# Shaping a minibinder to a DUF1653 domain-containing protein

The binder covers a patch of strands and adjoining loops on a DUF1653 domain-containing protein, where aromatic and charged side chains lie close together. It is a 90-residue minibinder that brings helices, a short strand and loops to this surface.

Target sequence: MNVLQEDRSMQLQPGLYRHYKGPQYRVFSVARHSETEEEVVFYQALYGDFGMWVRPLSMFLESVEVDGEHVPRFALVEAEPSLFSRT

Starting binder: SIRRELKRLKKERDRYKKLIKKAKGDKEKRFRLQQKMVKVILKLASLAGAKSLPIKPSGKPKGGEYEFDLKDLDKAANKQLRKFEKKLAQ

The predicted pose of the binder on its target:
Amino acid sequence: MNVLQEDRSMQLQPGLYRHYKGPQYRVFSVARHSETEEEVVFYQALYGDFGMWVRPLSMFLESVEVDGEHVPRFALVEAEPSLFSRT
Amino acid sequence: SIRRELKRLKKERDRYKKLIKKAKGDKEKRFRLQQKMVKVILKLASLAGAKSLPIKPSGKPKGGEYEFDLKDLDKAANKQLRKFEKKLAQ
Repeated sequence: MNVLQEDRSMQLQPGLYRHYKGPQYRVFSVARHSETEEEVVFYQALYGDFGMWVRPLSMFLESVEVDGEHVPRFALVEAEPSLFSRT
Repeated sequence: SIRRELKRLKKERDRYKKLIKKAKGDKEKRFRLQQKMVKVILKLASLAGAKSLPIKPSGKPKGGEYEFDLKDLDKAANKQLRKFEKKLAQ
């Protein structure tokens, strides 16, 4: 059973993240879309209306090109402990 | 015991839920309380054996993102809790 290798490689570190344009977000966990079973990132904006959002995990992990450099769309600023299974 | 810890966390969650309701109109206070309530909900789900929770996003996506309602997270966690608590009673 190789459940630990492939599924765990897609896990995301919870914590404070910065979007490449500046705004910060708090990532709580990876969750599962109840209808599609797609993995999504569950997070809250730390600005404006402080909205709570989900985004596909693959889209959260994308890099973007800024002035010829590839940077992560969301970069980890401060790690927090996971609240699931890896306590 | 795990039953004692679950009971304590349920009380804490319910307290944050009441405080969020009382903070209507204060976006920053509600945001801070929401973060605390989410952590308690995820802790409850984890203690009940969940490895992740299903989330039902609402509405149309806004720039590739979906808004979600904290109530739906709470409902998903409560389903896991009820299933777990039935096992403990056996």

All structures and binding changes here come from computation, and none is measured in the lab. Each round makes substitutions in the parent, the best binder so far, and is compared with it. Because substitutions arrive together, their individual roles can only be inferred.

## Round 1: F31N, I55D, L70Y

Q: What do F31N, I55D and L70Y do?

A: They are predicted to be severely deleterious. In the parent, binder Phe31 rests against target Leu46 and Phe50, Ile55 against target Ala31, Phe42 and Val54, and Leu70 against target Met52. Making these nonpolar contacts more polar may be costly, but the variant cannot be placed reliably.

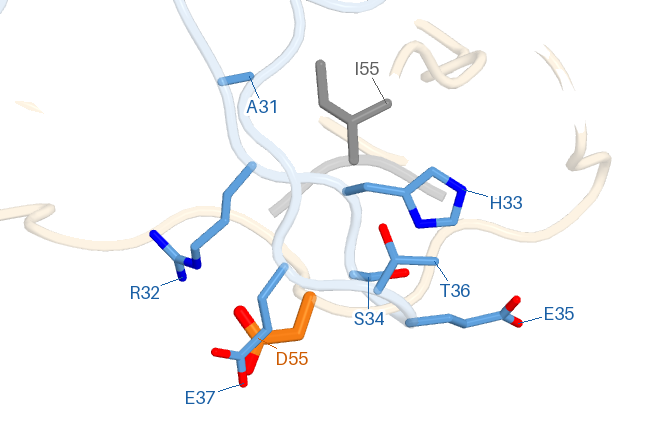
I55D, overlaid on the parent's pose near target Ala31, Arg32 and Ser34, with the old side chain gray, the new orange and the target blue. In every panel, a dashed line is a polar contact in that particular model; some don't hold up in repeat predictions, and the text doesn't count them.

## Round 2: S52R, L53R, E65Y

Q: How does the binder fare with S52R, L53R and E65Y?

A: The calculation strongly disfavors it and finds no dependable pose. Two arginines arrive where the binder hydrogen-bonds to target Arg32, possibly causing repulsion. Binder Tyr65 also lacks the charge that pairs Glu65 with target Arg55.

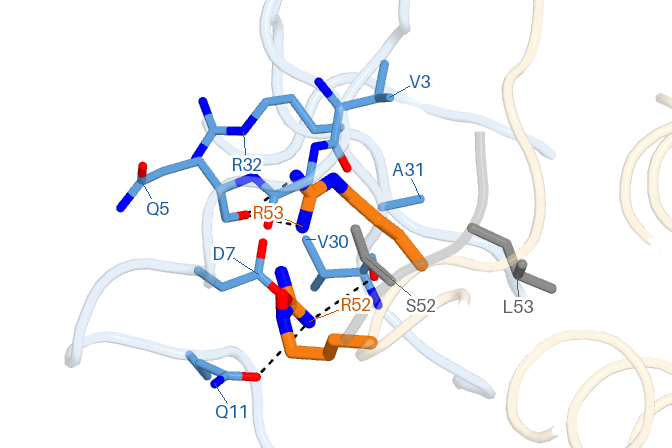
S52R and L53R near target Val30, Ala31 and Arg32.

## Round 3: V38F, P57G, F68I

Q: What follows from V38F, P57G and F68I?

A: Affinity is expected to fall sharply. The parent's Val38 sits against target Phe28 and Phe42, where a ring might crowd, and glycine may loosen the binder loop beside target His33. With the pose uncertain, the cause remains open.

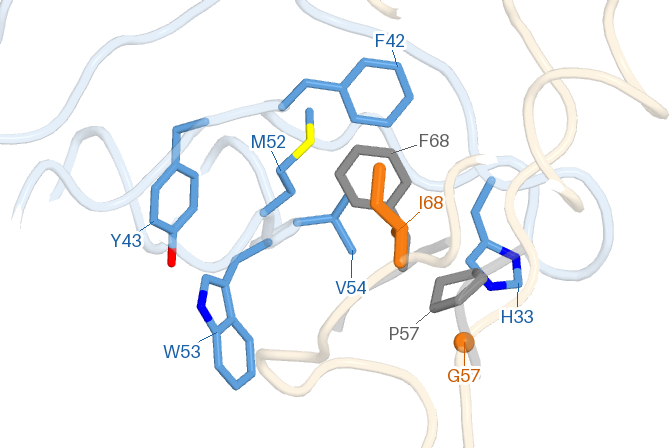
F68I and P57G with target His33, Phe42, Met52 and Val54.

## Round 4: K51I, I55Y, E65D

Q: What is the effect of K51I, I55Y and E65D?

A: Binding is predicted to be impaired. Binder Tyr55 keeps the backbone hydrogen bonds to target Arg32 and Ser34 but loses contact with Ala31. The shorter binder Asp65 retains its polar bonds yet no longer packs against target Tyr43. A looser fit is plausible.

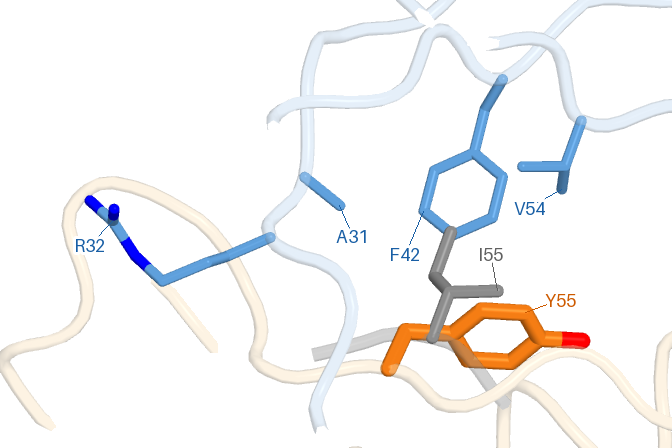
I55Y among target Ala31, Arg32, Phe42 and Val54.

## Round 5: K39F, P54R, E67Q

Q: Where do K39F, P54R and E67Q lead?

A: They are predicted to be neutral, so the parent stays. Binder Phe39 removes a positive charge near target Arg26. Binder Arg54 gains a salt bridge to target Glu37 but approaches the like-charged Arg32, so gains and costs may cancel.

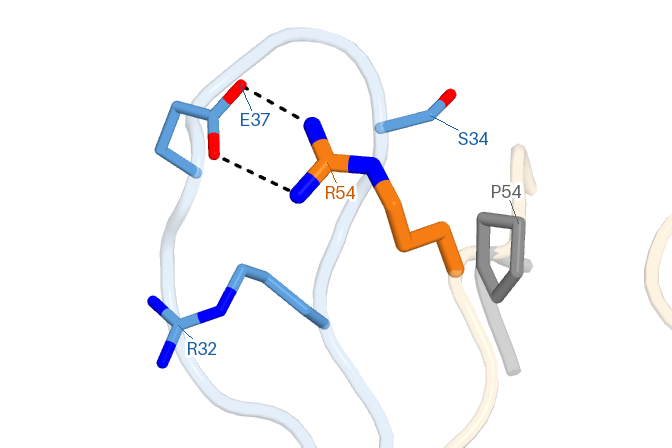
P54R beside target Arg32, Ser34 and Glu37.

## Round 6: K51N, E65I, F68Q

Q: How do K51N, E65I and F68Q compare with the parent?

A: They are predicted to be highly damaging. Binder position 65 loses its bonds to target Tyr43 and Arg55. Position 68 gives up target Phe42, Met52, Trp53 and Val54, a nonpolar cluster that probably suits glutamine poorly.

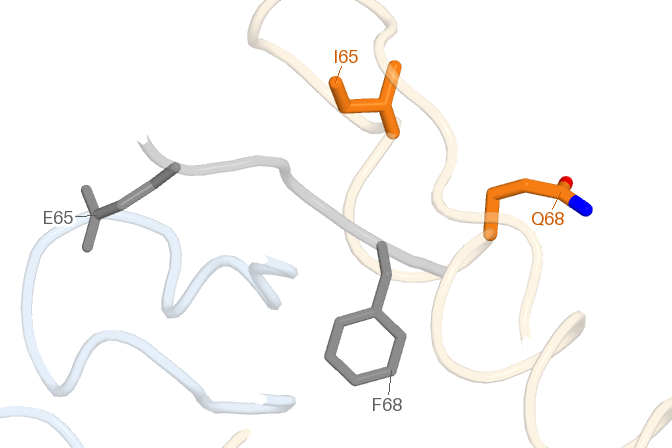
E65I and F68Q, with the parent overlaid on the new pose and no target residue near enough to draw.

## Round 7: K27G, L53F, P54L

Q: What happens with K27G, L53F and P54L?

A: This set is expected to reduce affinity greatly. Binder Gly27 forfeits the salt bridge to target Asp49, and binder Ile55 leaves target Phe42. New contacts, from binder Phe53 to target Phe84 and binder Leu54 to target Arg32, apparently cannot compensate.

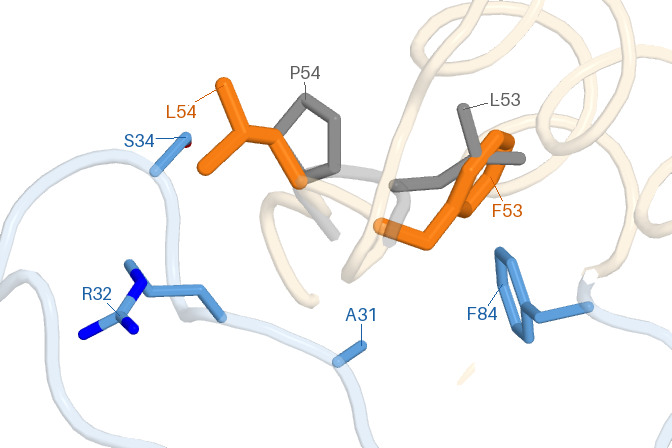
L53F and P54L near target Arg32, Ser34 and Phe84.

## Round 8: V38P, A50R, E65L

Q: What comes of V38P, A50R and E65L?

A: The calculation weighs heavily against them. Binder Leu65 still touches target Trp53 and Arg55 but cannot form glutamate's polar bonds. Proline may distort the binder's second helix, which loses hydrogen bonds to target Gln44 and Leu83.

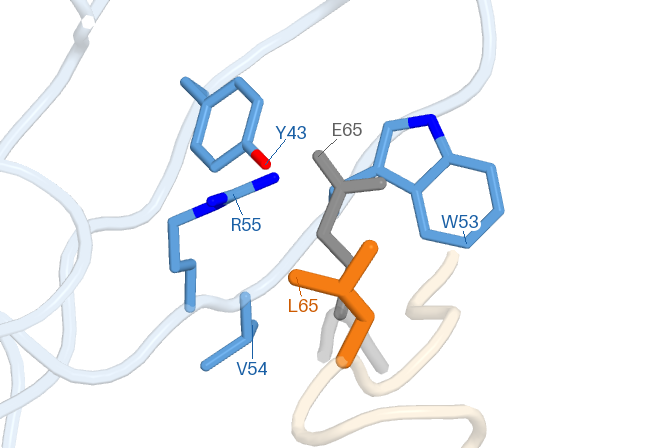
E65L with target Tyr43, Trp53 and Arg55.

## Round 9: V38I, F68V, Q80H

Q: How do V38I, F68V and Q80H affect the design?

A: They are predicted to be beneficial, and this design becomes the parent. One carbon larger than valine, binder Ile38 reaches target Met52 as well as Phe28 and Phe42. Binder Val68 keeps all of phenylalanine's partners, while His80 makes no lasting contact. The core may simply fit together better.

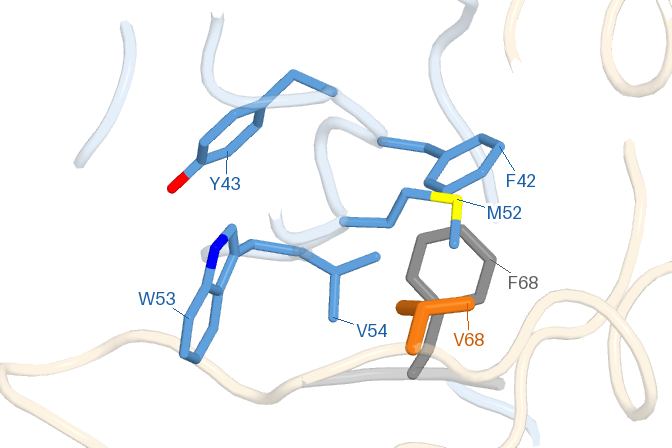
F68V against target Phe42, Met52, Trp53 and Val54.

## Round 10: E28D, I38V, E67D

Q: What do E28D, I38V and E67D bring?

A: They are expected to reduce affinity. Returning to valine costs binder position 38 its contact with target Met52, while both shortened acids keep similar contacts. This supports a role for isoleucine without isolating it.

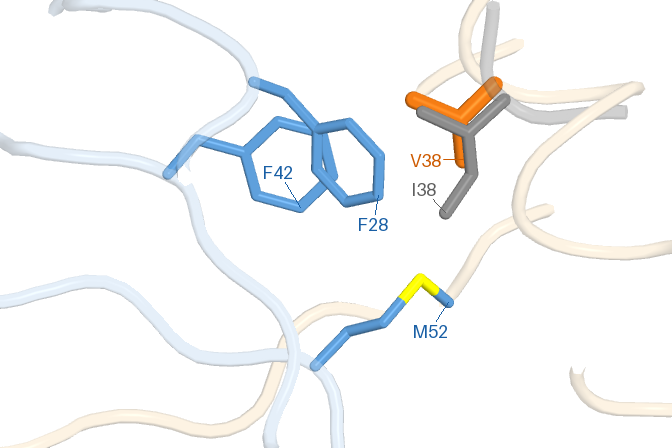
I38V beside target Phe28, Phe42 and Met52.

## Round 11: K39T, A50D, P57T

Q: What is the result of K39T, A50D and P57T?

A: They are predicted to be tolerated, without gain, and are not kept. Binder Thr39 gives up lysine's salt bridge to target Glu80 but also its repulsion with Arg26. Binder Thr57 trades packing for a hydrogen bond to target His33.

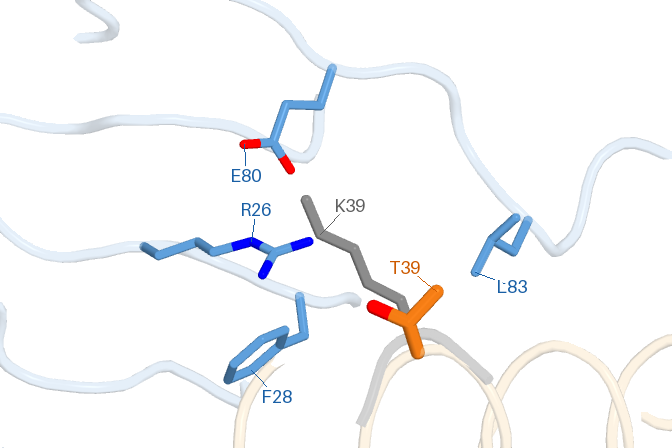
K39T near target Arg26, Glu80 and Leu83.

## Round 12: A50L, E67W, V68L

Q: How do A50L, E67W and V68L turn out?

A: The calculation disfavors them. Binder Leu68 holds target Phe42 and Met52 but loses Trp53 and Val54, suggesting that shape matters as well as hydrophobicity. The larger binder residues at 50 and 67 find no new partners.

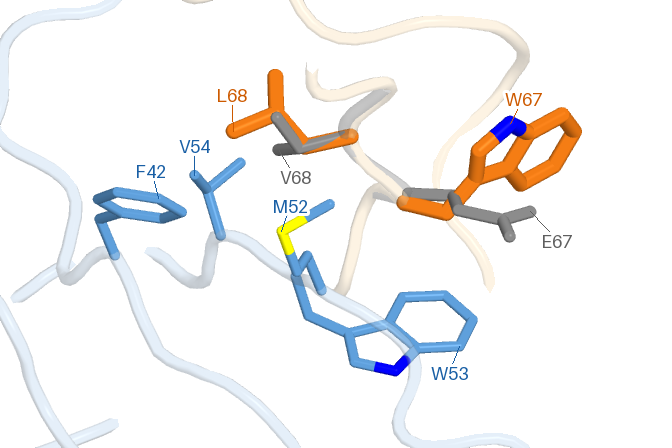
V68L and E67W with target Phe42, Met52, Trp53 and Val54.

## Round 13: K39R, P54D, Y66Q

Q: What changes with K39R, P54D and Y66Q?

A: Binding is predicted to improve, making this the parent. Binder Asp54 forms a salt bridge with target Arg32, and Gln66 adds a hydrogen bond to target His33. Binder Arg39 keeps lysine's contacts, so the new polar pairings are the likelier contributors.

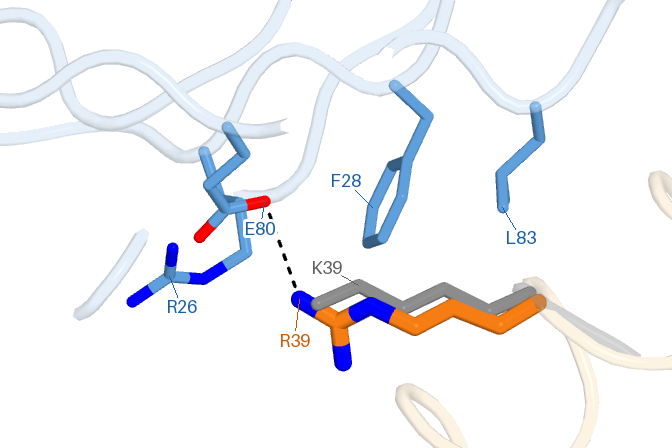
K39R among target Arg26, Glu80 and Leu83.

## Round 14: K43R, S52E, E67A

Q: What about K43R, S52E and E67A?

A: The predicted effect is neutral, and the parent stands. Binder Glu52 settles against target Ala31, though near the like-charged Glu39. Binder Arg43 loses contact with target Leu83, while even alanine at binder position 67 touches target Trp53.

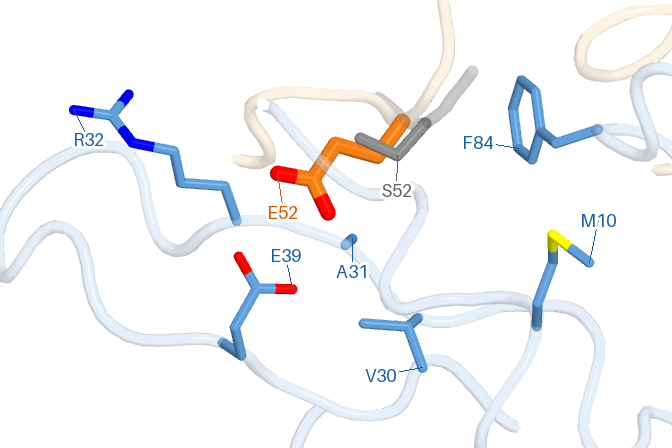
S52E near target Ala31, Arg32 and Glu39.

## Round 15: F31E, K62R, E67Q

Q: How does the design respond to F31E, K62R and E67Q?

A: Affinity is expected to stay about level, leaving the parent in place. Binder Glu31 still touches target Leu46 and Phe50 and gains a salt bridge to Arg26, so a ring seems dispensable here. Binder Arg62 loses contact with target Trp53.

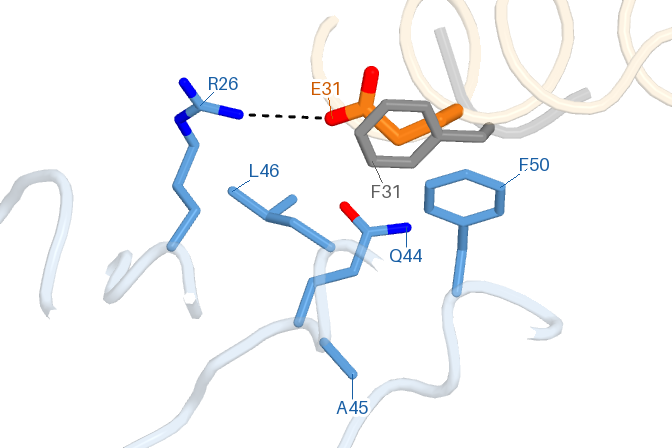
F31E with target Arg26, Leu46 and Phe50.

## Round 16: I38N, A45Y, L70F

Q: What is the outcome of I38N, A45Y and L70F?

A: They are predicted to impair binding severely. Binder Asn38 puts a polar amide against target Phe28 and Phe42 and no longer reaches Met52, which binder Phe70 only grazes. Packing binder Tyr45 against target Phe84 seems insufficient to offset this.

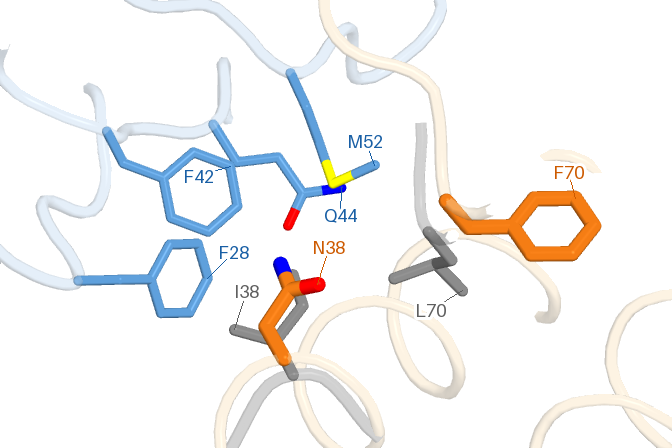
I38N and L70F by target Phe28, Phe42 and Met52.

## Round 17: F31M, Q34E, S52E

Q: What do F31M, Q34E and S52E yield?

A: They are predicted to be advantageous and are kept. Binder Met31 retains only target Phe50, and Glu34 preserves the hydrogen bond to target Gln44. Binder Glu52 behaves as in round 14. Neighboring binder Gln35 gains contacts with target Arg26, Phe28 and Gln44, which may help, though no single cause stands out.

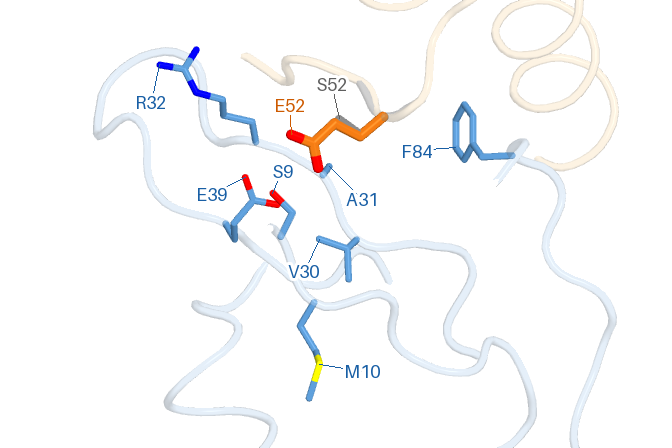
S52E alongside target Ala31, Glu39 and Phe84.

## What the target wants from a binder

The best design combines the substitutions of rounds 9, 13 and 17. Its modelled interface is confident, and it is predicted to bind far better than the start.

Final binder: SIRRELKRLKKERDRYKKLIKKAKGDKEKRMRLEQKMIRVILKLASLAGAKELDIKPSGKPKGGEQEVDLKDLDKAANKHLRKFEKKLAQ

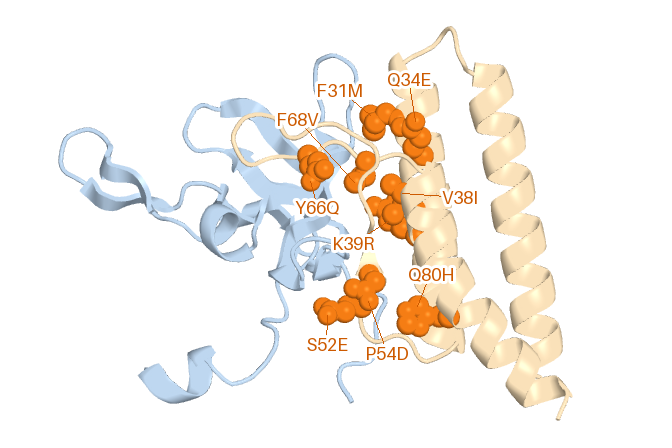
The whole final complex, with the target pale blue, the binder pale orange and side chains that differ from the start as orange spheres.

The predictions favor a closely fitted nonpolar core. Binder Ile38, Ile55 and Val68 surround target Phe42, with Leu70 on target Met52 and Leu42 on target Leu83 and Phe84. Backbone hydrogen bonds tie binder positions 53 and 55 to target Arg32 and Ser34, and positions 66 and 68 to target Val54 and Met52.

Around that core, they favor complementary polar groups: binder Glu65 by target Tyr43 and Arg55, Lys27 by target Asp49, Gln66 by target His33, and Gln35 by target Arg26 and Gln44. Binder Asp54 suits target Arg32, although their salt bridge is absent from the final model. Binder positions 31, 39 and 67 appear more permissive.

The calculations argue against polar residues in the core, proline in the contacting helix and replacing binder Glu65. Extra bulk alone is not favored, and each of these preferences is inferred from substitutions made in combination.